Scientist: The target is a FAS1-like dehydratase domain-containing protein from Actinomycetota: MTGGNVALTELKGQDLGTQSVVIESGPVRVFAQALKSDDAVYQAPNAPVPPTFPFVMPYWGSMGVGGAAGLPIDKLRGPGRAILHGEQEFEYHRWPKVGDVLKGHGVIIDVYEKEKSNGGKLEFYVTKTDWTDSVTSEAVCSVIFTLVINVRPPKD

The starting minibinder is: MSDDEITRLADNILASLAWLVGNDIASVTWVLDGDIITFRVYFPDGGTRARATYDLAKRKLHIRFEYDADR

Modelled complex:
Amino acid sequence: MTGGNVALTELKGQDLGTQSVVIESGPVRVFAQALKSDDAVYQAPNAPVPPTFPFVMPYWGSMGVGGAAGLPIDKLRGPGRAILHGEQEFEYHRWPKVGDVLKGHGVIIDVYEKEKSNGGKLEFYVTKTDWTDSVTSEAVCSVIFTLVINVRPPKD
Amino acid sequence: MSDDEITRLADNILASLAWLVGNDIASVTWVLDGDIITFRVYFPDGGTRARATYDLAKRKLHIRFEYDADR
């Protein structure tokens, strides 16, 4: 049993690291195709990113770290512990586009839990990633992601 | 923003919600009131819903997923 003794609240404040992403047309077109979008704007040489693309930008970054905003998923899931999407929030100071070179900084900003009436619980892991322009250091966008772990009741 | 541009943005947001769940959308309503687009989205499993808002002025998208069985 690997993560059973991890103090969940001690993850709060943990730096999830820094990475670089170059926004390229291929990933934007692949994401638009996965969305089944026929919007021609995504074919332009300086195409804007689709509305939730910043959530997947880490897959295309210098470390290739995907999903869950860098949370240690292997430590969080397990028997009786199912992952659910909770919330996502995107704020665009300017809209990212193909050609941008961005630097992302991720932090776990909150960890908390709520008990369910059936004796199980929900655990909440909240991350924030701030994306800045690597050349100008200006804010580009931020992503707040809440991962939920649904924990089964210990007994029936 | 023109009505057509708002509709395209809403369609792209809906597609993003479907992608996040890994499912097609069963039904959707959205309305524009002032600068806020509000989405209510239902998925075929009958127990998953998404609520989202996009603030056109602030360029802020908020998405919340809700699950049946009292989460």

Colleague: Every structure and binding outcome here comes from computed predictions, not measurements.

Scientist: The first step makes binder swaps W19F and K60R. Helix residue W19 rests against target F31, A34, L35 and V56, and strand residue K60 salt-bridges target E89. Do they cost us any binding?

Colleague: No, predicted binding holds, and the start remains the current lead. F19 keeps only target F31 and A34, and R60 loses the salt bridge, so the missing contacts seem dispensable here.

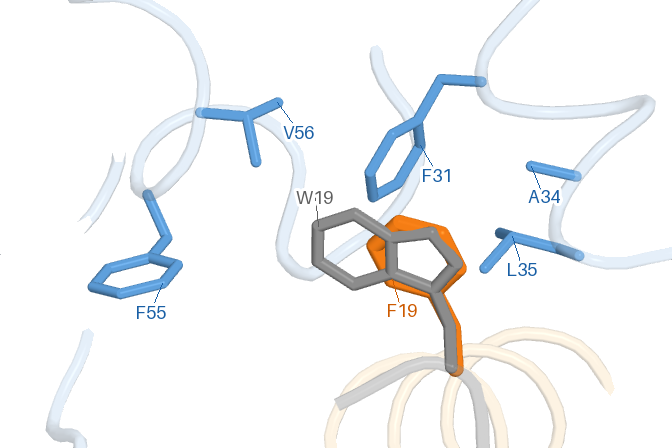
W19F near target F31, A34, L35 and V56, with the old side chain gray, the new one orange and target residues blue. Only one of the repeated predictions is pictured each time, with dashes for its possible hydrogen bonds; only those that persist from model to model count as bonds in the text.

Scientist: On the binder's fourth strand, F65 touches target H85 and pairs backbones with G86. What's the likely effect of F65R?

Colleague: Likely a loss in predicted binding. Arginine still meets H85, but the pairing goes, as does binder L20's packing. The ring may organize this patch.

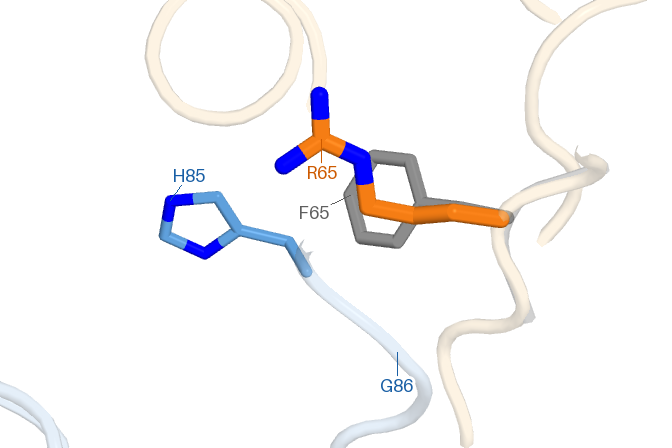
F65R beside target H85 and G86.

Scientist: Binder L9 grazes target P51, and loop residue D24 salt-bridges target K36. Is the effect of L9A with D24P on affinity positive, negative, or null?

Colleague: Negative, as predicted. Neither replacement holds a target contact, and binder R59 and H62 each lose a hydrogen bond. Either swap could be responsible.

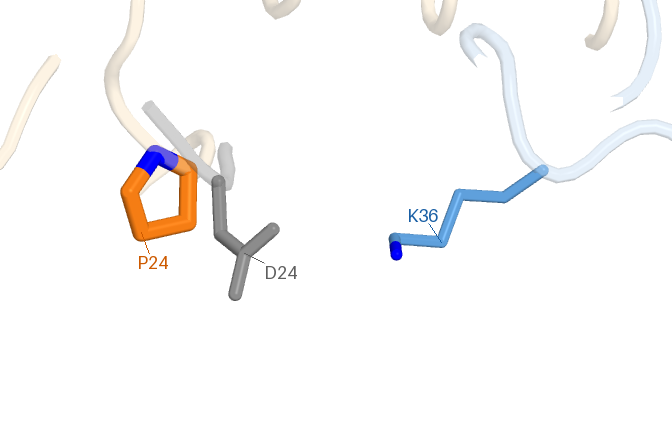
D24P beside target K36.

Scientist: Binder R8 salt-bridges target D39, while binder L61 meets target F90 through backbone and side chain. Do R8L and L61F cost us anything?

Colleague: Yes, predicted binding falls sharply. F61 adds target T52, but the salt bridge goes, along with binder N12's hydrogen bonds to target S37 and D39. Disturbing that polar loop's contacts may explain it, though neither swap is isolated.

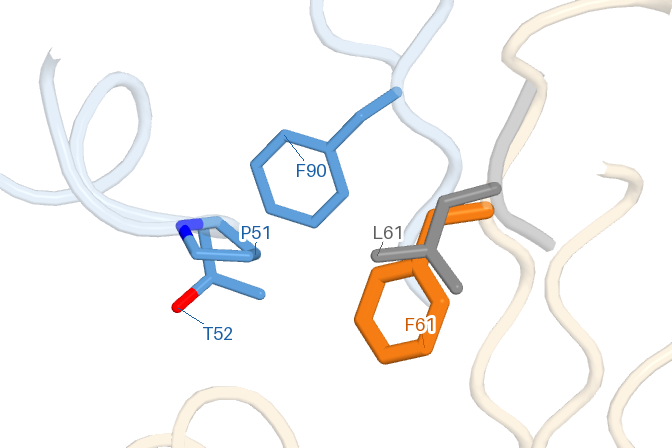
L61F near target P51, T52 and F90.

Scientist: On the binder's helix, S16 hydrogen-bonds to target T52. What should we expect from S16V plus L61I, at that F90 contact?

Colleague: A large loss is expected. V16 adds target L35, and I61 adds target P51, T52 and Y92, but polar links to target D39 and K36 disappear. Two branched side chains may crowd T52.

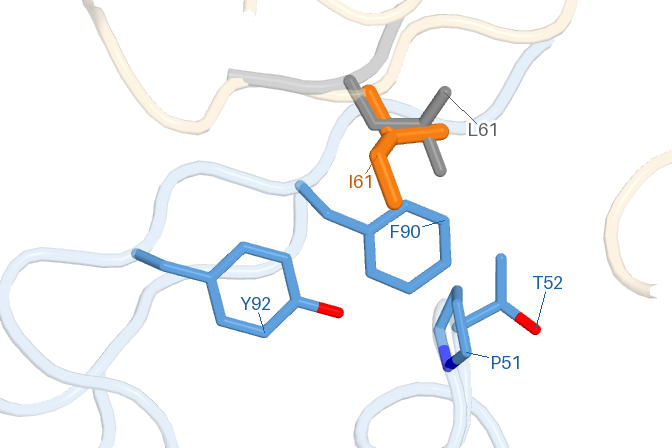
L61I near target P51, T52, F90 and Y92.

Scientist: Is S16M alone, replacing that T52 partner, positive, negative, or null for affinity?

Colleague: Negative in the prediction. Methionine touches target T52 and F55 without the hydrogen bond, and binder N12 and I13 lose contacts. Its bulk probably displaces the helix.

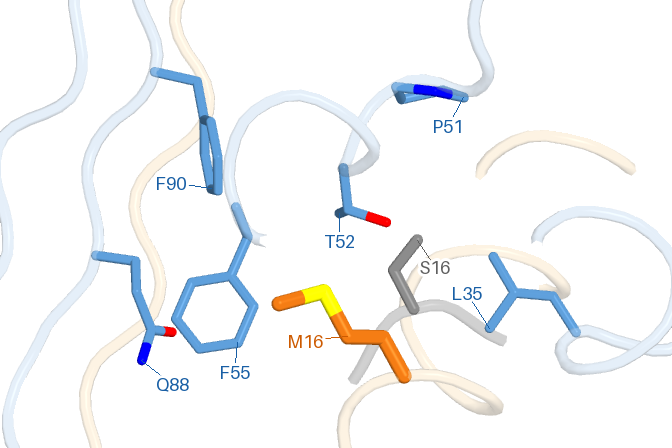
S16M near target L35, P51, T52 and F55.

Scientist: Next door, binder A15 leans on target L35. Does A15K cost any binding?

Colleague: No, it gains predicted binding and becomes the current lead. Lysine keeps L35, reaches target K36 and S37, and hydrogen-bonds to K36's backbone. Its length seems to suit that loop.

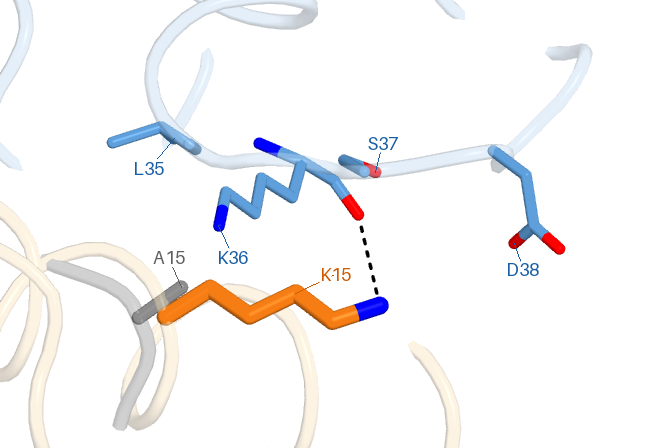
A15K beside target L35, K36 and S37.

Scientist: Binder N12 hydrogen-bonds to target S37, D39 and Y42, and the binder's terminal R71 touches target L84. What's the likely effect of N12R with R71Q?

Colleague: Likely a loss, as modelled. R12 trades that network for a salt bridge to D39, and Q71 leaves L84. Asparagine's compact amide may fit better, though both swaps could contribute.

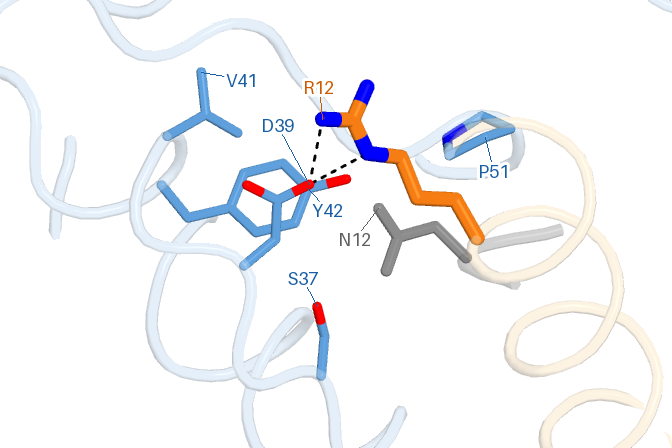
N12R near target S37, D39, Y42 and P51.

Scientist: Neither V28, on the binder's first strand, nor D70, in its tail, steadily touches the target. Are V28A and D70L together positive, negative, or null?

Colleague: Positive for computed affinity, so both join the current lead. A28 makes no steady contact, while L70 settles against target L84, L122 and N150. Covering that largely hydrophobic patch plausibly helps, but V28A may contribute too.

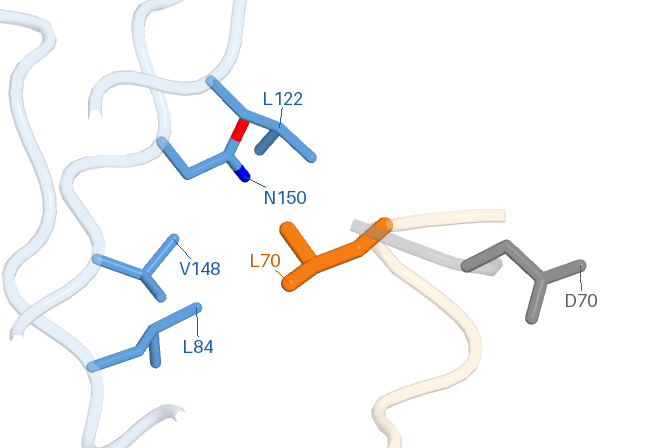
D70L near target L84, L122, V148 and N150.

Scientist: Binder L20 lies against target F55, and binder D24 still pairs with target K36. Do L20S and D24E cost us anything?

Colleague: No cost is predicted, and the current lead stays. S20 only brushes target H85 and Q88, and E24 loses the salt bridge. The contacts don't explain this tolerance.

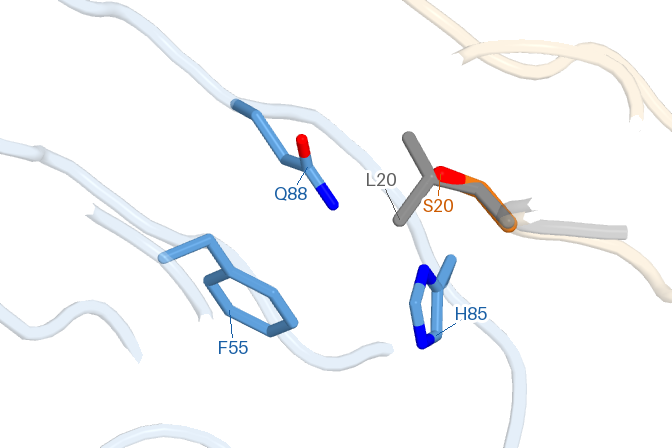
L20S near target F55, H85 and Q88.

Scientist: Binder H62 hydrogen-bonds to target E87 and touches E89, while binder R64 rests on E87. What's the likely effect of H62E with R64D?

Colleague: Binding is predicted to weaken. E62 sits close to target E89, and D64 loses E87. Acids facing an already acidic strand probably repel it.

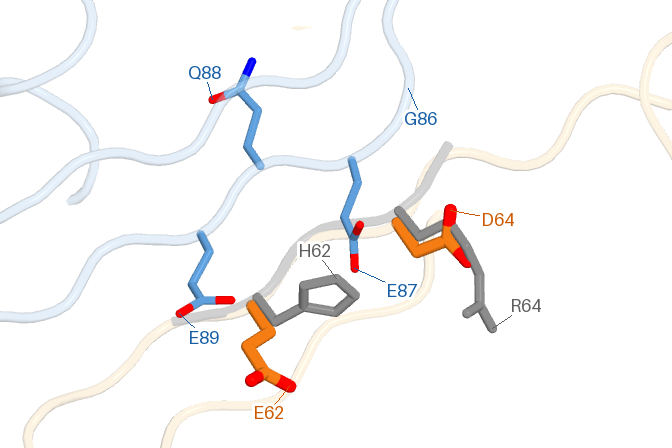
H62E and R64D opposite target G86, E87, Q88 and E89.

Scientist: Binder L61 and I63 pair backbones with target F90 and Q88, respectively. Is L61F with I63Y positive, negative, or null?

Colleague: Null for predicted affinity, so neither is kept. Both pairings survive, F61 reaches target T52, and Y63 hydrogen-bonds to target H85 and Q88. Binder S16 switches its hydrogen bond from target T52 to P51, so rearrangement may offset the additions.

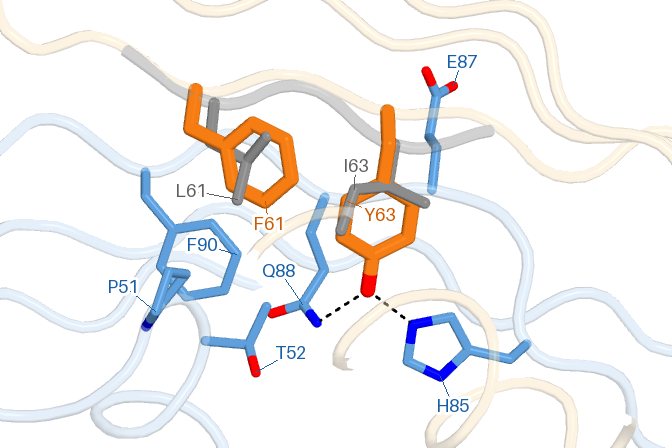
I63Y and L61F near target T52, H85, Q88 and F90.

Scientist: Does S16G, removing the hydroxyl that bonds to target T52, cost any binding?

Colleague: No, modelled binding improves, and it enters the current lead. Glycine bonds to T52 through its backbone, and binder L20 gains target T52 and H85. Having no side chain may let the helix sit closer.

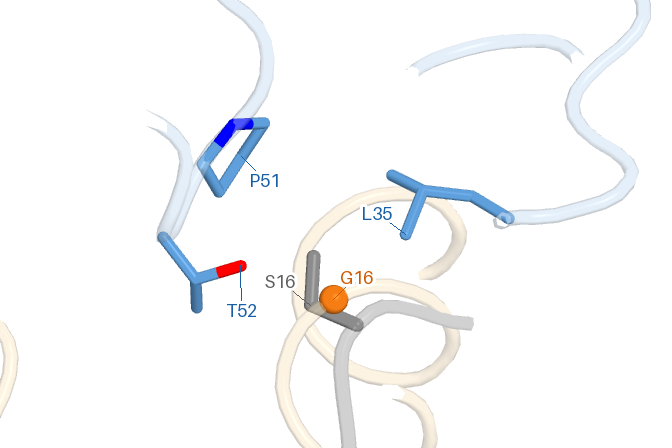
S16G near target L35, P51 and T52.

Scientist: Binder L9 skims target P51, and binder loop residue K58 skims target E91 and Y92. What's the likely effect of L9Y with K58L?

Colleague: Likely a loss in computed binding. Y9 has no steady contact, L58 remains peripheral, and binder Y67 stops packing against target H85. These small changes leave the cause unclear.

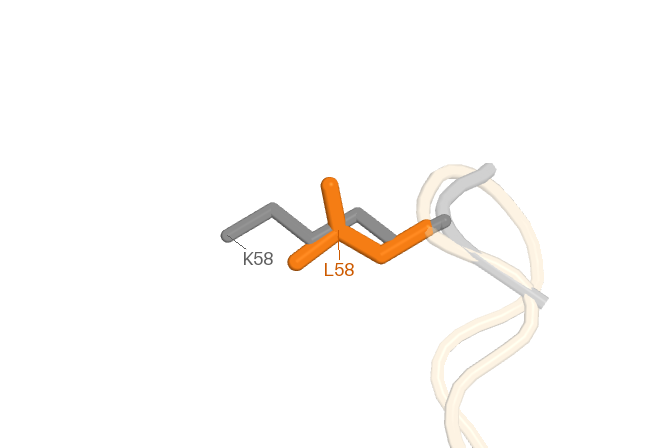
K58L, with no target residue close enough to draw.

Scientist: Binder L20 now nestles among target T52, F55, H85 and Q88. Is L20Q positive, negative, or null?

Colleague: Negative, by prediction. Glutamine hydrogen-bonds to Q88 but gives up leucine's packing. Serine was tolerated alongside D24E, so polarity alone is no explanation; the packing may matter more with binder G16 present.

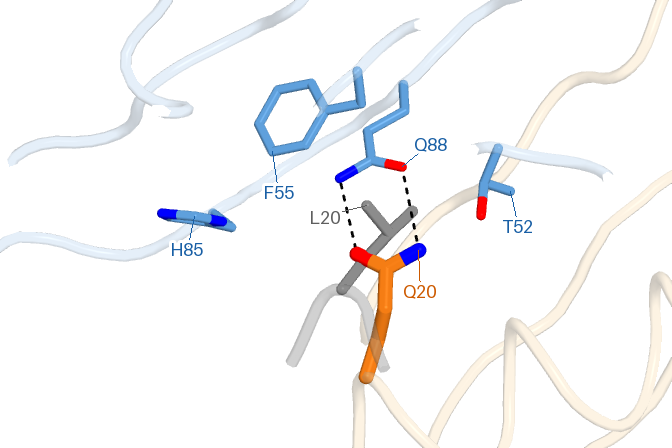
L20Q among target T52, F55, H85 and Q88.

Scientist: On the binder's helix, L17 hardly reaches target T52, and V21 just brushes target H85. Do L17I and V21Q cost us anything?

Colleague: No, they gain predicted binding, and both join the current lead. Neither steadily touches the target. Binder W19 gains target F55 while other contacts fade, so any explanation is probably indirect.

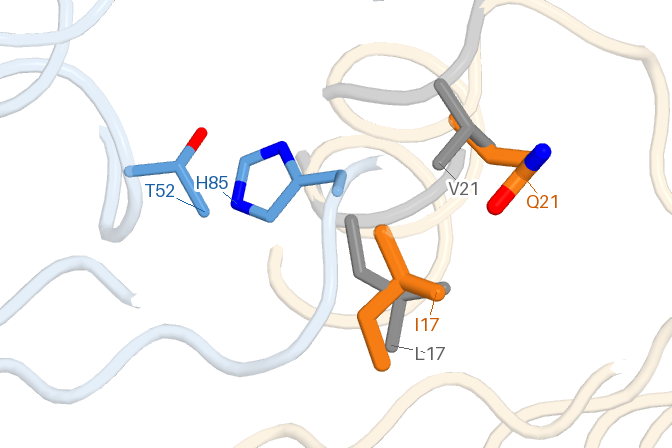
L17I and V21Q with target T52 and H85.

Scientist: Binder R59 lies against target Y92 and hydrogen-bonds to the backbones of Y92 and H93. What's the likely effect of R59Q?

Colleague: No real change is expected, so R59 stays. Glutamine loses H93 but keeps the Y92 contacts, suggesting that strand pairing matters more here than charge.

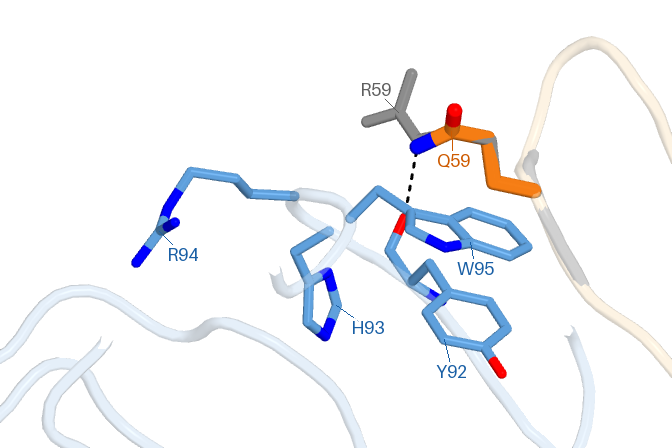
R59Q near target Y92, H93, R94 and W95.

Scientist: Back at binder F65, which meets target H85 and G86, is F65L positive, negative, or null?

Colleague: Negative for expected affinity. Leucine keeps both contacts, but binder I63 loses its packing against target Q88. A flat ring may support the neighboring residues better.

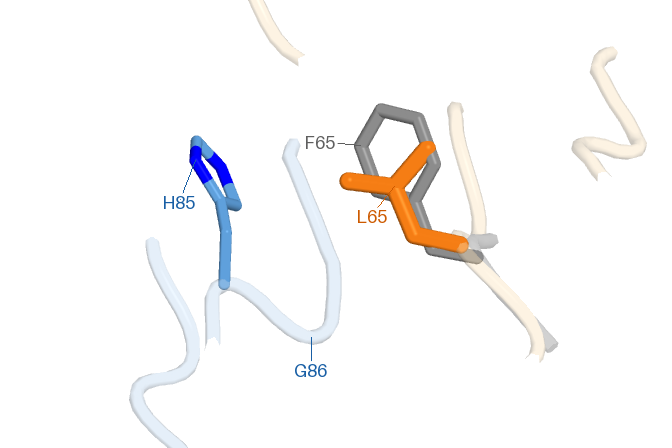
F65L beside target H85 and G86.

Scientist: Binder G16 only grazes target L35 and T52. Does G16K, with F65I at that H85 contact, cost us binding?

Colleague: Yes, a great deal in the prediction. K16 meets target L35, P50, P51 and T52, while binder N12 loses target Y42. I65 keeps its backbone pairing but loses H85. Crowding at 16 and losing the ring probably both hurt.

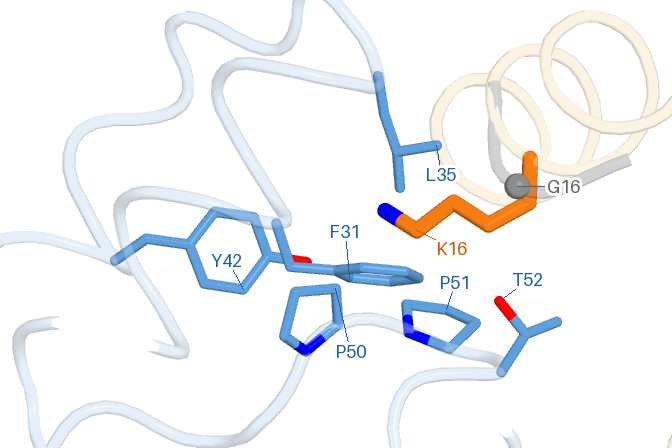
G16K near target L35, Y42, P50, P51 and T52.

Scientist: Which design ranks best overall?

Colleague: The one carrying A15K, S16G, L17I, V21Q, V28A and D70L. It is predicted to bind far better than the start, with a confidently modelled interface: MSDDEITRLADNILKGIAWLQGNDIASATWVLDGDIITFRVYFPDGGTRARATYDLAKRKLHIRFEYDALR

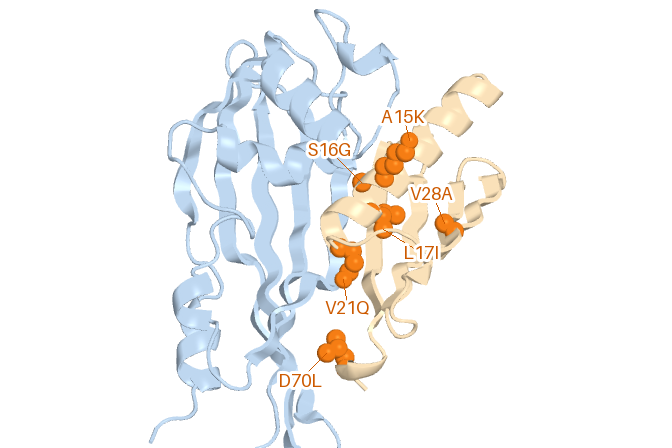
The final complex, with the target pale blue, the binder pale orange and side chains that differ from the start as orange spheres.

Scientist: What does this target want from a binder?

Colleague: The predictions favor a strand whose positions 59, 61, 63 and 65 pair with target Y92, F90, Q88 and G86, with phenylalanine at 65. Beyond it, leucine at 70 covers target L84 and L122, though its gain comes jointly with V28A.

On the binder's helix, they favor asparagine at 12 and lysine at 15 for the target's polar loop, glycine at 16, an aromatic at 19 against target F31 and A34, and leucine at 20 once G16 is present. They disfavor bulk at 16, the non-aromatic replacements at 65, and paired acids facing target E87 and E89. Extra contacts at one position are no assurance of a predicted gain when the neighbors lose theirs.